The starting design was a 120-residue nanobody set against PhnP, a phosphonate metabolism protein from Pseudomonadota. It lay across a surface of strands and loops and touched it with all three CDRs. All structures and binding effects described here came from computation rather than measurement.

Target sequence: MRLTLLGTGNAAQVPVYNCGCPACALARVNKHLRRGPCCALLECGASRWLIDAGLTDLAERFPPGALDGILLTHYHADHAQGLLHLRWGTGLRIPVLAPADPEGLADLHKHPGILDFSTTLDALQPVQLGDLRVTPLPLRHSRPTFGYLLEYGARRMAYLTDTVGLSPDTQAALHGTTINVLVLDCTHPPAEEQPRNHNDLTRALDIVRTLRPRRTVLTHIGHAFDAWLMRHHASGAAIPALPPGVTVGLDGDSIALHPDTAC

Starting nanobody: QVQLQESGGGLVQAGGSLRLSCAASGSSVRIYKSGWYRQAPGKQRELLASITRAGLMLYADSVKDRFTISRDNAKNTVYLQINSLKPEDTAVYYCNSEILLEGPDTEDYWGQGTQVTVSS

Residues are numbered sequentially along each chain, not by an antibody scheme. In CDR1, binder Y32 and K33 met target D116. CDR2 ran beside a target strand, with backbone hydrogen bonds from binder G55 to target G130 and from binder M57 to target Q128. CDR3 lay along target residues T90 to R93 and reached G113 and I114. This nanobody was the first working design, the one from which variants were made until a better one replaced it.

The first design changed L to Y at position 58 and T to S at position 106. Its predicted binding trailed far behind that of the working design. Binder L58 in CDR2 had packed against target T119 and V127, and T106 in CDR3 against target R93. The variant could not be placed reliably on the target. Tyrosine may have been too bulky for the leucine's site, but the two mutations could not be judged separately, and neither was kept.

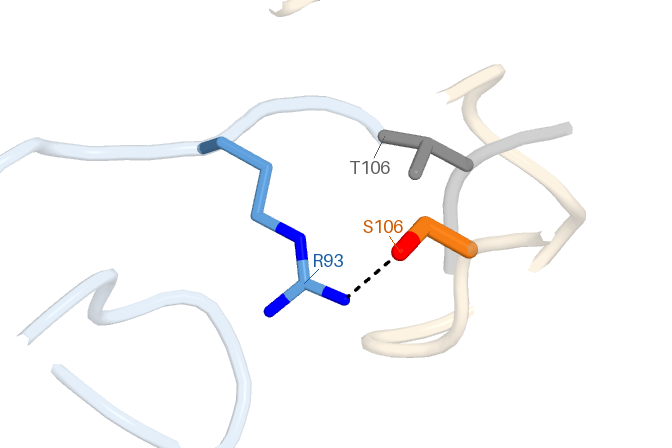
T to S at position 106 beside target R93, with the old side chain in gray, the new one in orange and target residues in blue. Dashes in these pictures mark polar contacts in a single prediction; some don't hold up in repeat predictions, and the text doesn't count them.

The next design changed Y to G at position 32. In silico, its affinity declined sharply relative to the working design. The tyrosine had rested against target R93, P95 and D116 while hydrogen bonding to D116. Glycine offered neither a ring nor a hydroxyl, which probably explains why no dependable binding mode emerged.

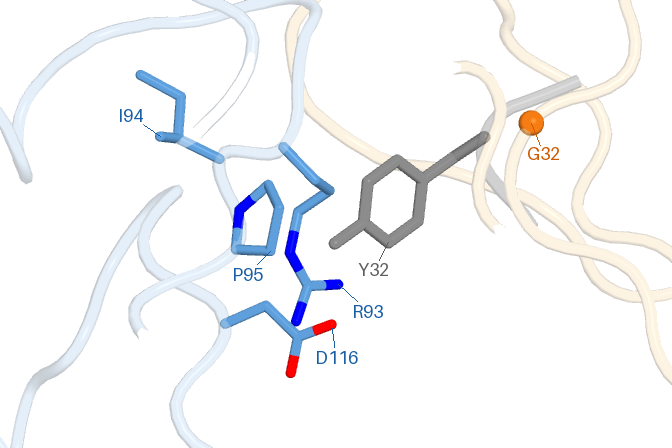
Y to G at position 32, laid onto the earlier design's pose, with target R93, I94, P95 and D116.

A design with Y to A at position 32 and A to L at position 54 was dropped, as it was predicted to bind far worse. Again its placement was uncertain. Alanine could replace little of the tyrosine's packing, and leucine added bulk in CDR2 where binder A54 had already touched target D68. Either could have been responsible.

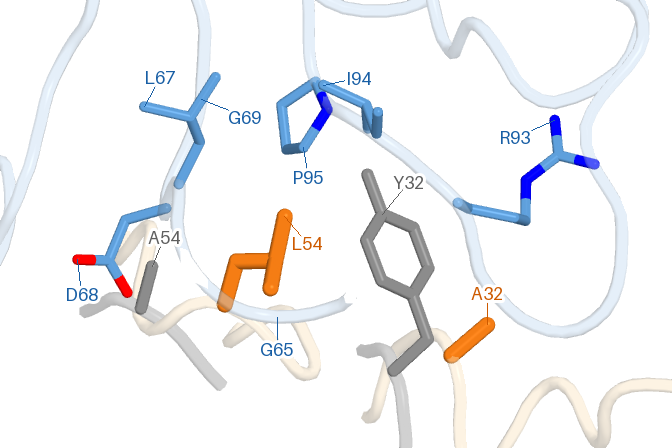
Y to A at position 32 and A to L at position 54, with target D68, R93, P95 and nearby residues.

For A to G at position 54 together with T to S at position 106, predicted binding was higher. Glycine only grazed target S47, W49 and D68, while serine formed a hydrogen bond to target R93 in place of threonine's packing. Elsewhere, binder E98 gained a salt bridge to R93 and binder L56 reached target T119. Removing methyl groups may have let the loops settle more comfortably, though neither mutation could claim the credit alone. This became the working design, and its tolerance of S106 cast suspicion on Y58 in the first design.

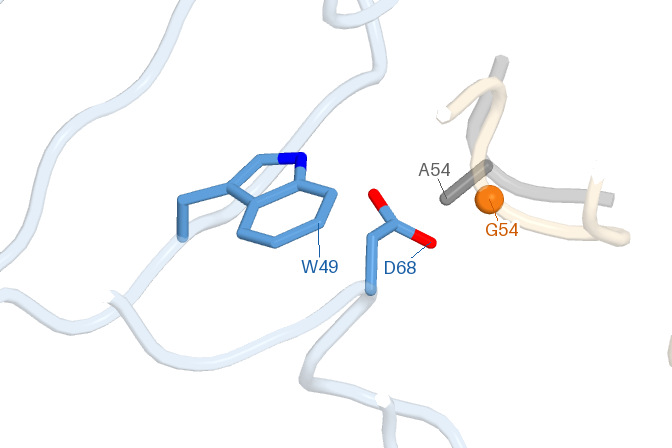
A to G at position 54, with target W49 and D68.

For the binder carrying Y to E at position 32, the modelled association was strongly disfavored relative to the working design. No reliable complex was found. Glutamate removed the ring that had lain on target R93 and P95, and it would have brought a negative charge close to target D116, a likely source of repulsion.

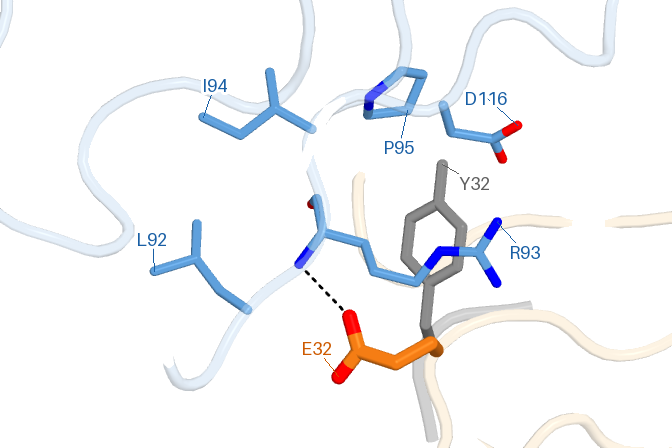
Y to E at position 32, with target R93, P95, D116 and nearby residues.

The following design changed R to Y at position 30 and G to N at position 54. Its computed binding fell short of the working design's. Binder R30 had packed on target G91 and hydrogen bonded to its backbone, whereas tyrosine lay against target L92. Asparagine packed on target D68 and hydrogen bonded to it, but binder L56 lost touch with target W49, and binder G103 lost its backbone bond to G91. The new polar contact apparently did not repay these losses, and both mutations were discarded.

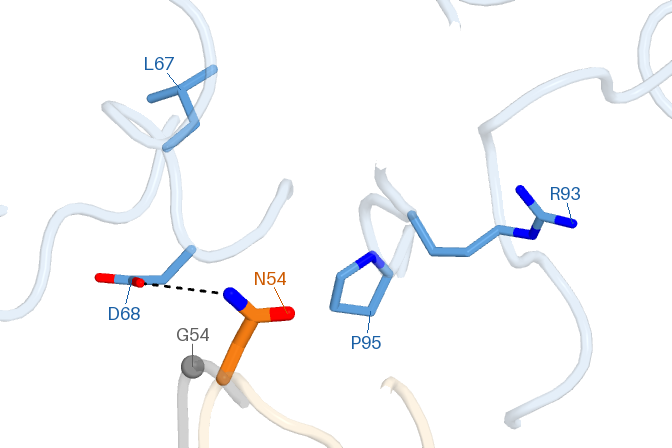
G to N at position 54, with target L67, D68, R93 and P95.

Another design changed L to S at position 100 and G to A at position 103, both in CDR3. In silico, its affinity declined. Leucine had covered target L92 and R93, but serine reached only L92. Alanine touched target G113 and I114 and gave up the glycine's backbone bond to target G91. The hydrogen bonds from binder K33 to target S118 and from binder S106 to target R93 also disappeared. Less nonpolar cover, a shifted loop or both may have accounted for the decline.

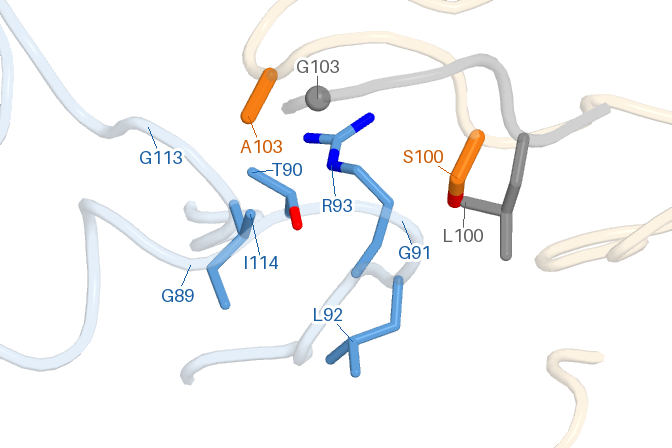
L to S at position 100 and G to A at position 103, with target G91, L92, R93, G113, I114 and nearby residues.

The design with G to S at position 54 alone was set aside, with far weaker predicted binding. Serine packed against target D68 and hydrogen bonded to its backbone, yet binder L56 again came away from target W49. As with asparagine, a side chain engaging D68 seemed to displace CDR2 from its hydrophobic contact, although the contacts did not fully explain so large a loss.

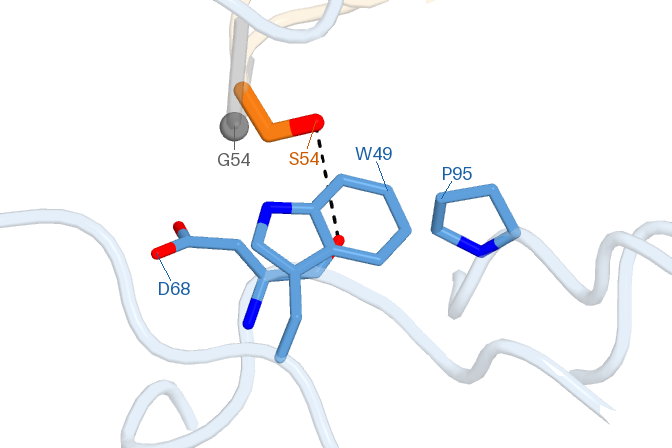
G to S at position 54, with target W49, D68 and P95.

For L to P at position 56, predicted binding was much lower. The leucine had nestled among target W49, L97, T119 and L129, a largely nonpolar patch, and the variant had no well-defined position on the target. Proline has less reach and restricts the backbone, so it may have both vacated this patch and distorted the neighboring backbone pairing.

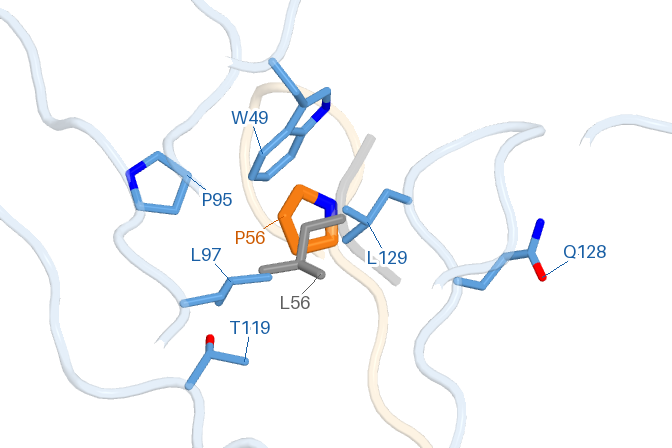
L to P at position 56, with target W49, L97, T119, L129 and nearby residues.

For the binder carrying R to P at position 30 and Y to F at position 32, the computed association was heavily disfavored. This variant also lacked a trustworthy pose. Phenylalanine kept the ring but not the hydroxyl available to target D116, while proline removed the arginine that had reached target G91 and may have bent CDR1. The pair therefore left open whether a ring alone would suffice at position 32.

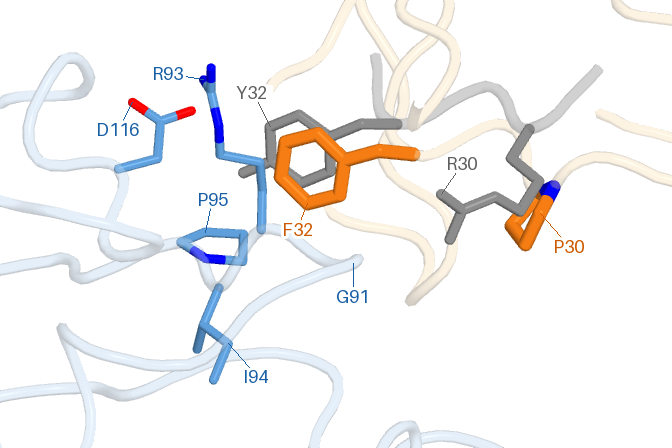
R to P at position 30 and Y to F at position 32, with target G91, R93, P95, D116 and nearby residues.

The next design changed L to I at position 100 and P to R at position 104. Its predicted binding surpassed that of the working design. Isoleucine retained the packing on target L92 and R93 and added G91. Proline had only brushed the target, whereas arginine packed against W88, G113 and I114 and hydrogen bonded to the backbone of W88 and G89. Its own backbone also bonded to target R93. A long side chain tipped with hydrogen-bond donors suits exposed carbonyls, so arginine plausibly contributed much of the gain, though it was not tested alone. Both mutations entered the working design.

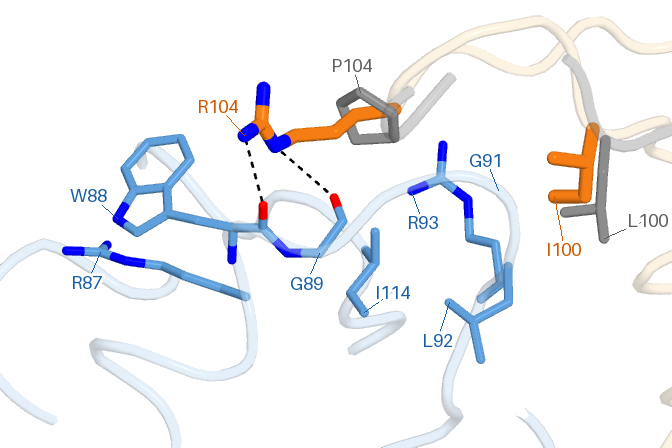
L to I at position 100 and P to R at position 104, with target W88, G89, G91, L92, R93, I114 and R87.

A further design changed T to Y at position 52. In silico, its affinity was on par with the working design's. Threonine had made no lasting contact, while tyrosine packed on target P95 and hydrogen bonded to target T119. Binder R53 gained a salt bridge to target D68, binder G54 a backbone bond to target S47, and binder L56 a contact with target V127. However, binder K33, L56 and R104 lost their contacts with target S118, T119 and W88, respectively. The exchanges seemed to cancel, and the mutation was not kept.

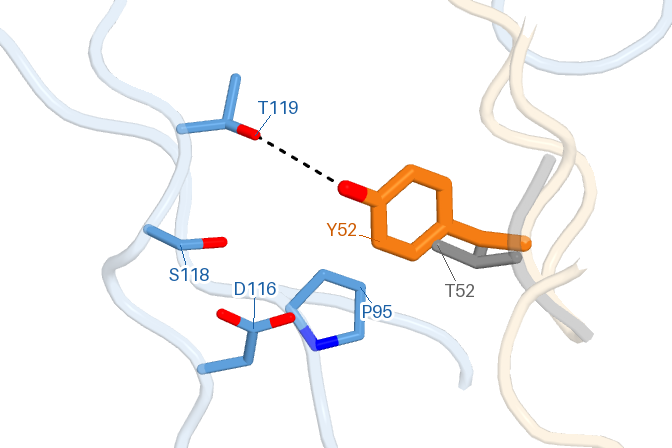
T to Y at position 52, with target P95, D116, S118 and T119.

Combining S to G at position 28 with T to Y at position 52 brought neither gain nor loss in predicted binding. Position 28 had no steady hold on the target with either residue. Tyrosine again met target P95 and T119, and binder L56 and L58 touched target V127. In exchange, binder K33, L56 and G103 lost their contacts with target S118, T119 and G91, respectively. The working design stayed as it was.

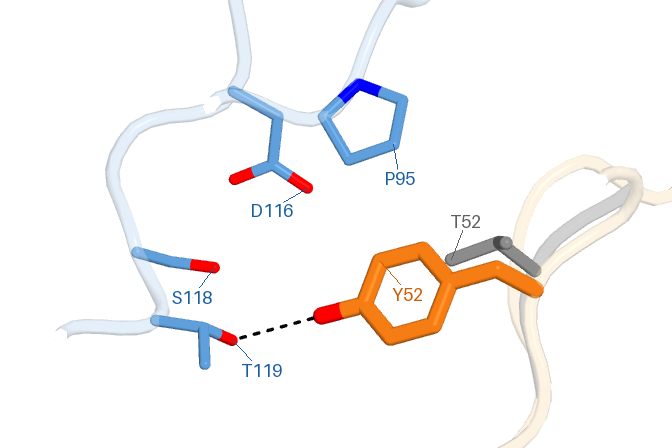
T to Y at position 52 in the design that also changed position 28, with target P95, D116, S118 and T119.

For R to S at position 30, predicted binding held steady. Serine scarcely reached target G91, and the arginine's hydrogen bond was gone. That bond evidently added little, which suggested that the earlier losses involving position 30 arose from the particular replacements or their companion mutations. R30 was retained.

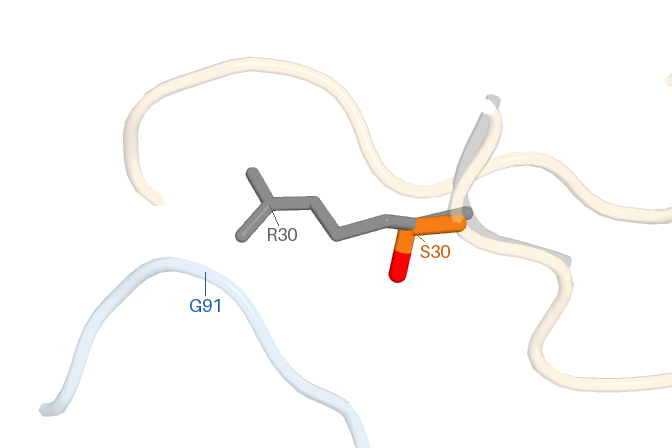
R to S at position 30, with target G91.

For the binder carrying G to R at position 55, the modelled association was favored over that of the working design. Arginine preserved the backbone bond to target G130, packed against that residue and formed a salt bridge with target D131. Binder L58 also regained contact with target V127. The mutation appeared to add a complementary charge without disturbing the backbone pairing, and it was kept.

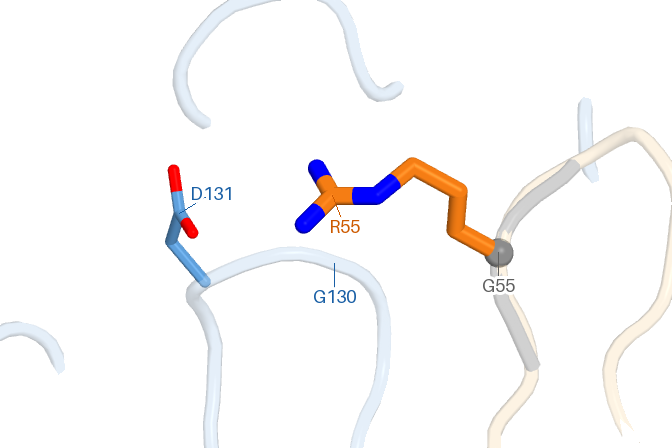
G to R at position 55, with target G130 and D131.

That design was the best overall, with a confidently modelled interface and far better predicted binding than the start. It carried A to G at position 54, G to R at position 55, L to I at position 100, P to R at position 104 and T to S at position 106.

Final nanobody: QVQLQESGGGLVQAGGSLRLSCAASGSSVRIYKSGWYRQAPGKQRELLASITRGRLMLYADSVKDRFTISRDNAKNTVYLQINSLKPEDTAVYYCNSEIILEGRDSEDYWGQGTQVTVSS

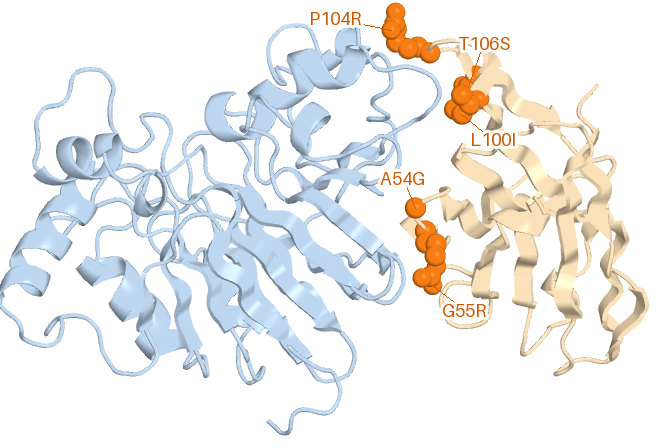
The whole final complex, with the target in pale blue, the binder in pale orange and the side chains that differ from the start as orange spheres.

Against this target, the predictions favored a tyrosine at binder position 32, lying on target R93 and P95 and bonding to D116, with binder K33 supplying a neighboring positive charge. In CDR2, they favored backbone pairing with target Q128 and G130, leucines at positions 56 and 58 on the patch formed by target W49, L97, T119, V127 and L129, glycine at 54, and arginine at 55 facing target D131. In CDR3, the preferred combination placed an aliphatic residue at 100, glycine at 103 and arginine at 104 along target W88 to R93, with binder E98 and S106 engaging R93. Positions 28, 30 and 52 tolerated some change without benefit. The predictions argued against small or acidic residues at 32, proline at 56, and polar side chains at 54 that gained a bond to target D68 while the contact with target W49 was lost.